A binder for this bacterial hydrolase has to cover a chemically mixed site, where the target's hydrophobic Val7, Phe35 and Phe96 share a surface with its charged Arg34, Glu39 and Arg42. The difficulty is to bury the first group without leaving the second short of polar partners. All structures and binding outcomes described here are computed predictions, and none has been measured.

Target sequence: MDLNGNVIYAVDFDGTLSFGRFPGVGDPNDNLFRFLKAEQERGARLILNTCRTGDDLAVAVEYCRDHGLEFEFVNENLPELIELYGGDTRKINADFYIDDKAVNPIAGHFTVVPAGFNFKKE

Starting nanobody, numbered sequentially along the chain: QVQLQESGGGLVQAGGSLRLSCAASGSISDIIRVGWYRQAPGKQRELVAAIIGVDLLKYANSVKGRFTISRDNAANTVYLQMNSLKPEDTAVYYCNVESFSDSADFQDYWGQGTQVTVSS

Co-folded model of the target and the binder:
Amino acid sequence: MDLNGNVIYAVDFDGTLSFGRFPGVGDPNDNLFRFLKAEQERGARLILNTCRTGDDLAVAVEYCRDHGLEFEFVNENLPELIELYGGDTRKINADFYIDDKAVNPIAGHFTVVPAGFNFKKE
Amino acid sequence: QVQLQESGGGLVQAGGSLRLSCAASGSISDIIRVGWYRQAPGKQRELVAAIIGVDLLKYANSVKGRFTISRDNAANTVYLQMNSLKPEDTAVYYCNVESFSDSADFQDYWGQGTQVTVSS
């Protein structure tokens, strides 16, 4: 969380937000875009966390903007958390990591977000 | 089609306690957030408390130390324990559930609300 208790998401681009072949872009993950926009409206902090650099990164940022999503930071930790912990790290500090290559060791299957409480009809 | 239903609201004197419950009429999977919001007349709906993911808790500053959100997986129920109630807590309280996964569309469920009235 940030200093005000807002959730922090680190979100990958290729295979996560865009289903295309690097360095290009493909079909958008509309479901994820809707989720992230809703979370941002509730005060969530969004970090784009991608291996893209240079012009390829600029393409990814513009692609997200064209789908109505703007990330506050790109491959950077929140400045207030860097100050709080007395330094920066290569790992992005977030509460949730959304990445098509993520493995959740607790949930027992691969998901875009961690498994949580469910309402189930017996 | 799935509906959330709040219960446990009512009239209580200042300093009193209430426990709100939220249940679903059907199955909701892949829940990312469960929360309680409130809306007083003439005001915008505001967050009261939420559980995000497994155990990440958020409270409005105005309710910290007085309210507790919890869930009971065996009963498929979310609770809001409200202690040391103040007249300023008077509002309609709404249950909210968000679901999201790689296999299902994002959904944002809201209950119909339950009135909480705190008398001085």

Each trial edits the best design so far, called the parent sequence. Residues belong to the binder unless assigned to the target.

Trial 1 makes I31R/F100V. Ile31 in CDR1 has no stable contact, while Phe100 in CDR3 lies against target Asn31, Leu32, Phe35 and Val112. The edits give a lower predicted affinity and are dropped. The variant cannot be placed reliably on the target. Valine may be too small to replace the ring, although the new arginine could also contribute.

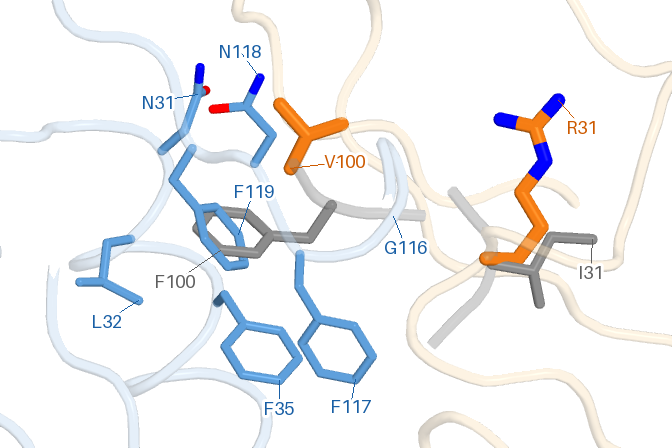
I31R/F100V near target Asn31, Leu32, Phe35 and Phe117, with old side chains gray, new ones orange and target residues blue. Only one of the repeated predictions is pictured each time, with dashes for its possible hydrogen bonds; the text follows the consensus of the predictions, so the two can differ.

Trial 2 makes D30N/A104G. Asp30 in CDR1 holds no lasting contact, and Ala104 in CDR3 forms a backbone hydrogen bond with target Asn31. Predicted binding rises, and the variant becomes the parent sequence. Gly104 keeps that bond, and Asn30 grazes target Asn118. Asp105 trades its salt bridge to target Arg34 for a hydrogen bond to target Asn31, which Phe106 now leans on and Ser101 releases. Framework Tyr37 gains a hydrogen bond to target Arg42. Glycine may let the loop settle differently, but neither edit is tested alone.

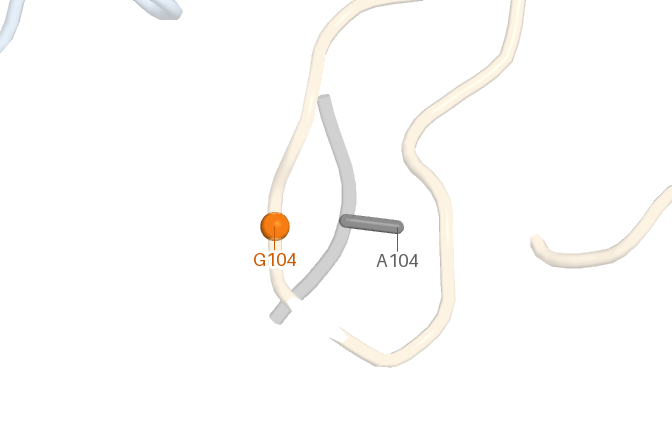
A104G, with no target residue near enough to draw.

Trial 3 makes Q107Y at a CDR3 position with no persistent target contact. The variant is predicted to bind more avidly than the parent sequence and replaces it. Tyr107 also stays off the target, but neighboring Phe106 gains a backbone hydrogen bond with target Arg34. In CDR2, Lys58 exchanges packing on target Gly5 for a hydrogen bond to the backbone of target Asn4. The benefit appears indirect, perhaps through the shape of CDR3.

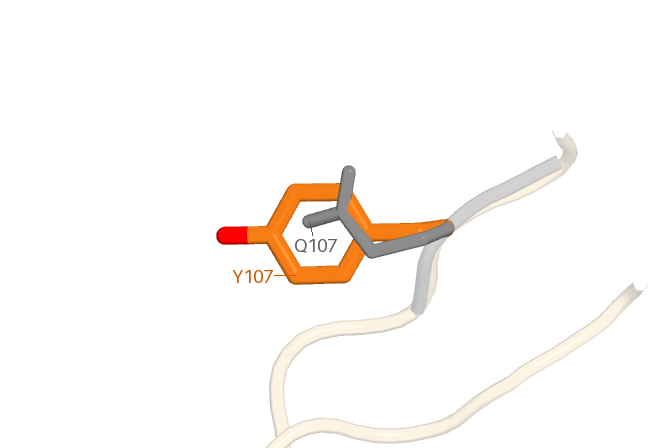
Q107Y, with no target residue within drawing range.

Trial 4 makes I32V/S101D/D105T. Ile32 rests on target Phe35, Ser101 has no regular partner, and Asp105 hydrogen-bonds to target Asn31. Computed affinity improves, and all three edits carry forward. Val32 stays on target Phe35, Thr105 packs against target Asn31, and Asp101 remains unpaired. The pose shifts: Leu56 reaches target Val7, Lys58 returns to target Gly5, and Tyr37 now packs on target Arg42 instead of hydrogen-bonding to it. Arg33 also loses its close approach to that arginine, so reduced repulsion may help, though no single edit can be credited.

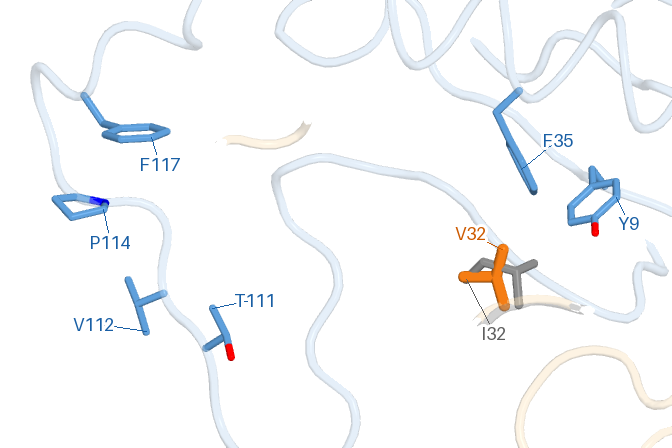
I32V beside target Tyr9, Phe35, Val112 and Phe117.

Trial 5 makes L56R/F106V. Leu56 in CDR2 covers target Met1, Val7, Asp95 and Phe96. Phe106 lies along target Asn31, Arg34, Phe35 and Ala38, with backbone hydrogen bonds to the first two. Predicted binding drops sharply, and the parent sequence stands. No dependable pose emerges. Either putting a charge on a largely nonpolar patch or removing a broad ring from the target's helix could be responsible.

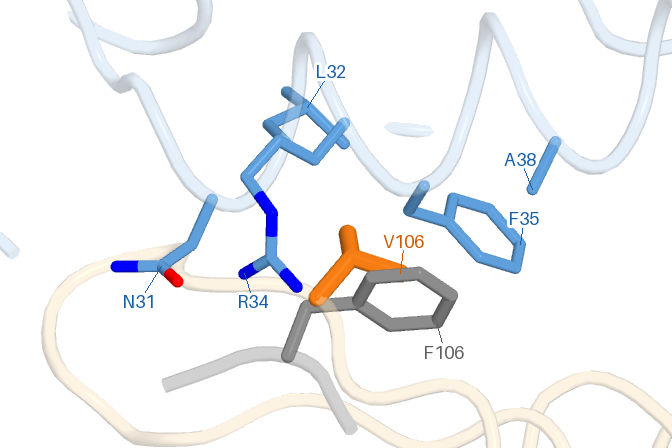
F106V laid onto the parent pose, with target Asn31, Arg34, Phe35 and Ala38.

Trial 6 makes F106P alone, replacing the same helix-facing ring. The variant is expected to bind far less avidly than the parent sequence and is discarded. Its placement is uncertain. This isolates position 106 as sensitive, probably because the ring's packing is lost, although proline also removes a backbone NH and constrains the loop.

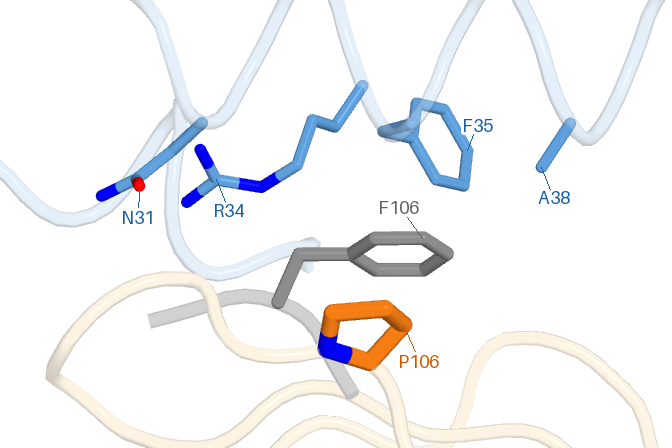
F106P with target Asn31, Arg34, Phe35 and Ala38.

Trial 7 makes G53N/S103F/G104Y. Gly53 in CDR2 skims target Phe96, Ser103 has no firm contact, and Gly104 only brushes target Asn31. Modelled affinity is severely compromised, so the edits are not kept. Asn53 packs on target Phe96, Phe103 finds no partner, and Tyr104 grazes target Asn31 and Phe119. Ile52 takes over target Val7 from Leu56. These contacts do not explain the loss, but replacing two glycines may restrict the loops' conformations.

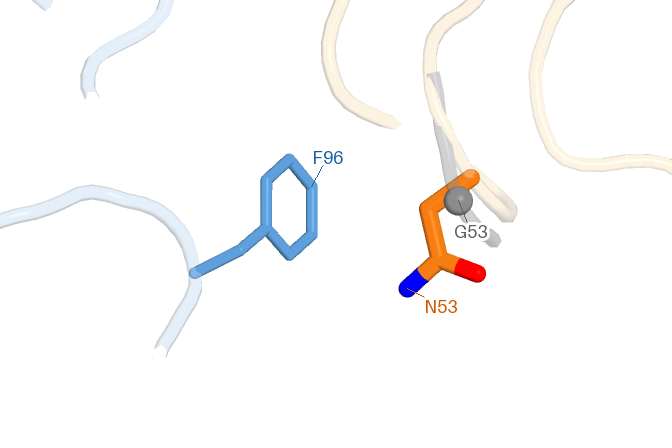
G53N next to target Phe96.

Trial 8 makes K58F/F106L. Lys58 packs on target Gly5 and hydrogen-bonds to target Asn6 and the backbone of target Asn4 and Gly5, while Phe106 holds the helix. Expected binding falls steeply, leaving the parent sequence unchanged. The complex has no well-defined arrangement. Phenylalanine cannot supply lysine's hydrogen bonds, and leucine lacks a flat ring, so both edits plausibly cost something.

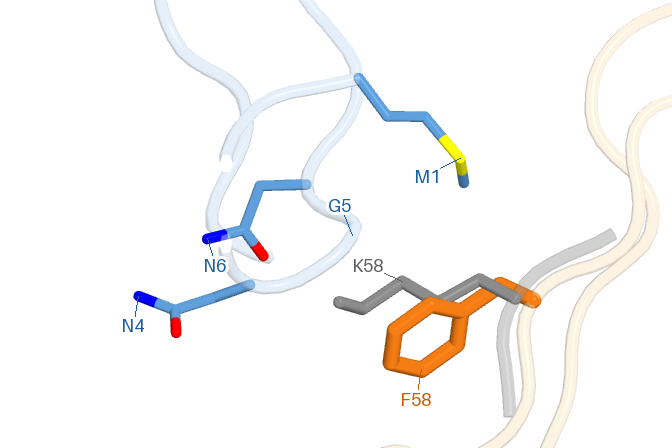
K58F laid onto the parent pose, with target Met1, Asn4, Gly5 and Asn6.

Trial 9 makes L56Y/N96D. Leu56 sits on the patch around target Val7 and Phe96, and Asn96 in CDR3 has only marginal contact with target Arg42. The variant is predicted to bind much less avidly and is set aside. In a shifted pose, Asp96 forms a salt bridge with target Arg42, Glu98 packs against that arginine, and Gly104 regains its backbone bond to target Asn31. Tyr56 keeps target Met1 and Asp95 but loses Val7 and Phe96. Tyrosine may fit the patch poorly, and the new salt bridge does not rescue the pair.

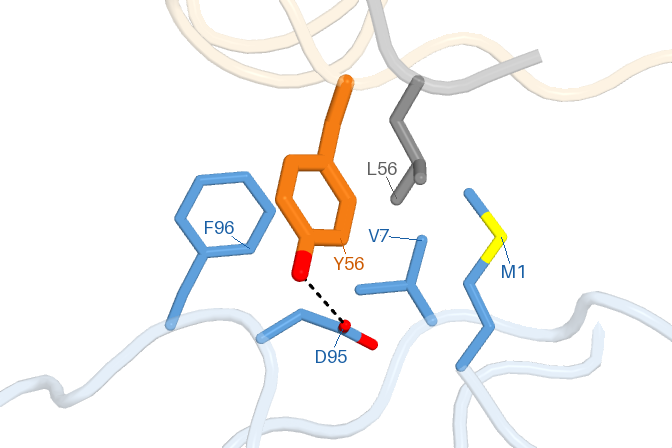
L56Y with target Met1, Val7, Asp95 and Phe96.

Trial 10 makes S103G, removing a CDR3 side chain that has no consistent partner. Predicted affinity is roughly conserved, and the parent sequence is retained. The pose moves, but Gly103 likewise stays clear of the target, suggesting that the serine hydroxyl contributes little.

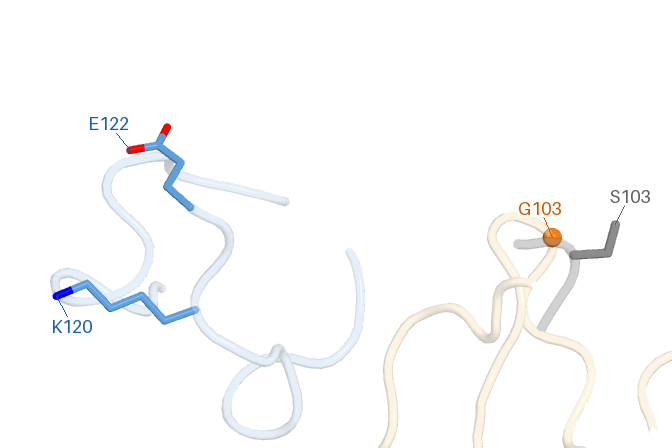
S103G with target Lys120 and Glu122.

Trial 11 makes V54D/L56I in CDR2. Val54 does not engage the target, whereas Leu56 contacts target Met1, Val7, Asp95 and Phe96. Computed binding rises, and this variant becomes the parent sequence. Ile56 gives up target Val7 but keeps the others, Asp54 makes no stable contact, and Phe100 gains packing on target Phe117. Unlike tyrosine, isoleucine preserves contact with target Phe96, which may matter more than Val7. The gain could equally come from replacing an apparently exposed valine with aspartate.

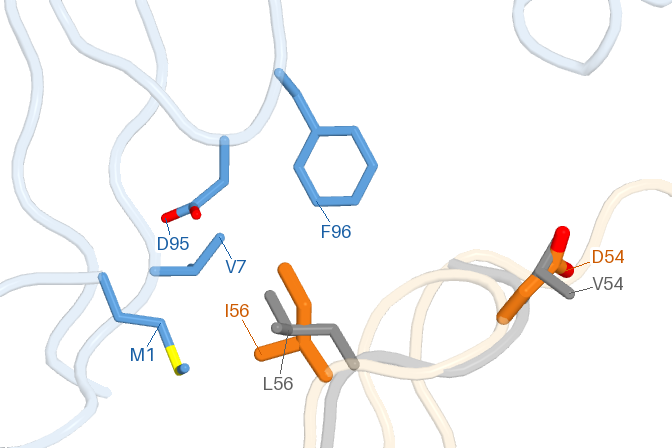
V54D/L56I with target Met1, Val7, Asp95 and Phe96.

Trial 12 makes F100Y/F106L. Phe100 now contacts target Asn31, Phe35 and Phe117, and Phe106 still spans target Asn31 to Ala38. The variant is expected to bind far less avidly and is rejected. No trustworthy pose is found. An added hydroxyl may be awkward to bury at position 100, but F106L appeared in an earlier large loss and could suffice.

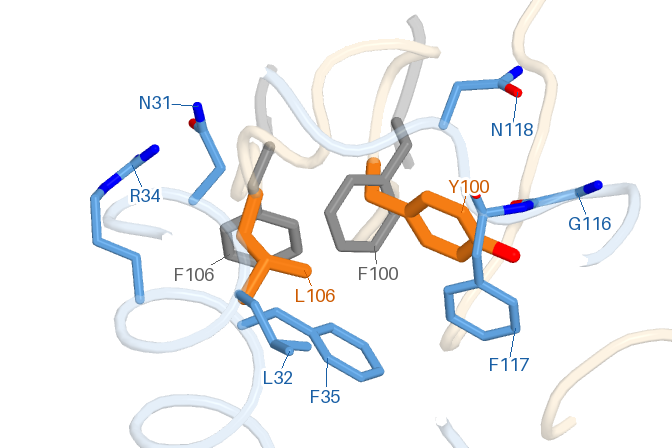
F100Y/F106L laid onto the parent pose, with target Asn31, Arg34, Phe35 and Phe117.

Trial 13 makes R33Y/F100I. Arg33 in CDR1 forms a salt bridge with target Glu39 and lies against target Arg42, while Phe100 touches target Asn31, Phe35 and Phe117. Predicted affinity is greatly reduced, and the parent sequence stays. The binding geometry is unresolved. Tyrosine cannot form the salt bridge and isoleucine offers no aromatic face, but their separate costs are unknown.

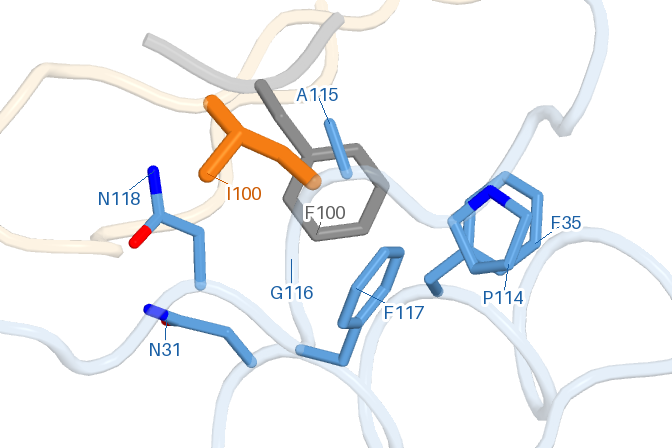
F100I with target Asn31, Phe35, Pro114 and Phe117.

Trial 14 makes S103Y/F106N. Ser103 lightly touches target Asn118 and Lys120, and Phe106 retains its helix contacts. Modelled binding drops markedly, so neither edit is adopted. The variant has no convincing placement. Small, polar asparagine probably cannot cover the surface that phenylalanine buries, though bulk at position 103 may add to the loss.

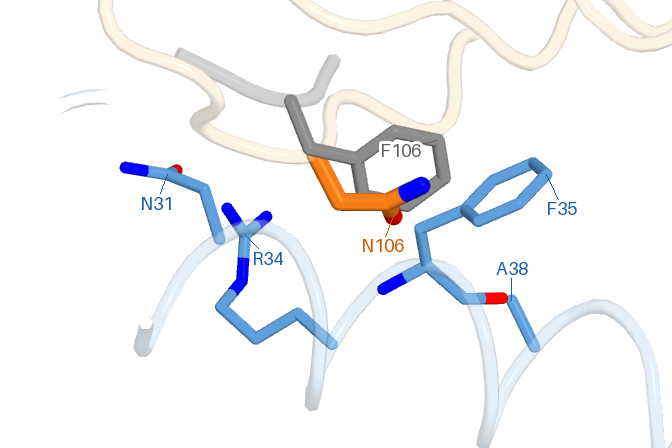
F106N laid onto the parent pose, with target Asn31, Arg34, Phe35 and Ala38.

Trial 15 makes F100A alone, removing the ring that meets target Asn31, Phe35 and Phe117. The variant is predicted to bind far less avidly than the parent sequence and is not kept. No reliable complex is obtained. This ties a loss to position 100 itself, presumably because a methyl group cannot bridge the target's two phenylalanines.

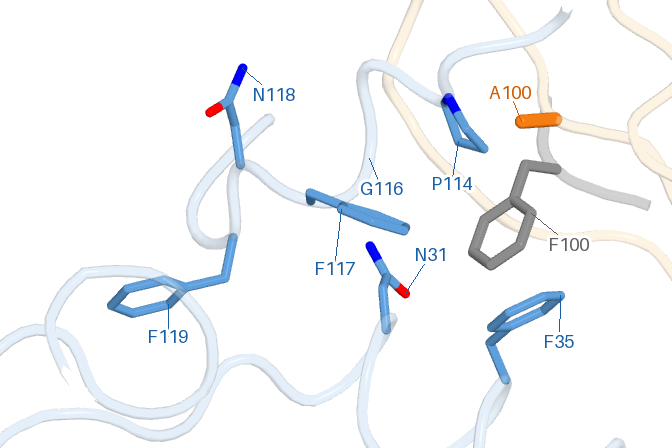
F100A with target Asn31, Phe35, Pro114 and Phe117.

The best design overall is that of trial 11, carrying D30N/I32V/V54D/L56I/S101D/A104G/D105T/Q107Y. It is predicted to bind far better than the starting nanobody, through a confidently modelled interface.

Final sequence: QVQLQESGGGLVQAGGSLRLSCAASGSISNIVRVGWYRQAPGKQRELVAAIIGDDILKYANSVKGRFTISRDNAANTVYLQMNSLKPEDTAVYYCNVESFDDSGTFYDYWGQGTQVTVSS

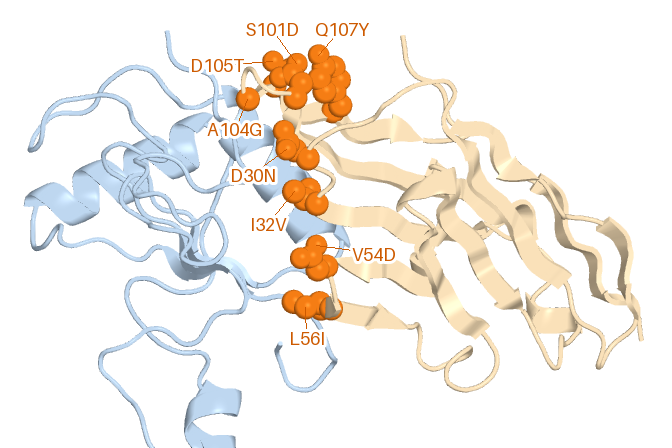
The final complex, with the target pale blue, the binder pale orange and side chains that differ from the start as orange spheres.

The predictions favor phenylalanine at both 100 and 106, flanking target Phe35, with Val32 packing alongside. Every variant that replaces either ring fares worse, although only F100A and F106P are tested singly. In CDR2, they favor isoleucine or leucine at 56 against target Met1 and Phe96, and Lys58 as a hydrogen-bond donor to the loop around target Asn4. The best design also pairs Arg33 with target Glu39 and surrounds target Arg42 with acidic Glu98 and Asp108 and aromatic framework Tyr37 and Trp110. On the evidence of combined edits, the changes to avoid are arginine or tyrosine at 56, aromatics at 33 or 58, and added bulk at 53, 103 and 104. The predicted gains come from conservative swaps at the interface and edits at its margins, such as Q107Y, that leave both phenylalanines in place.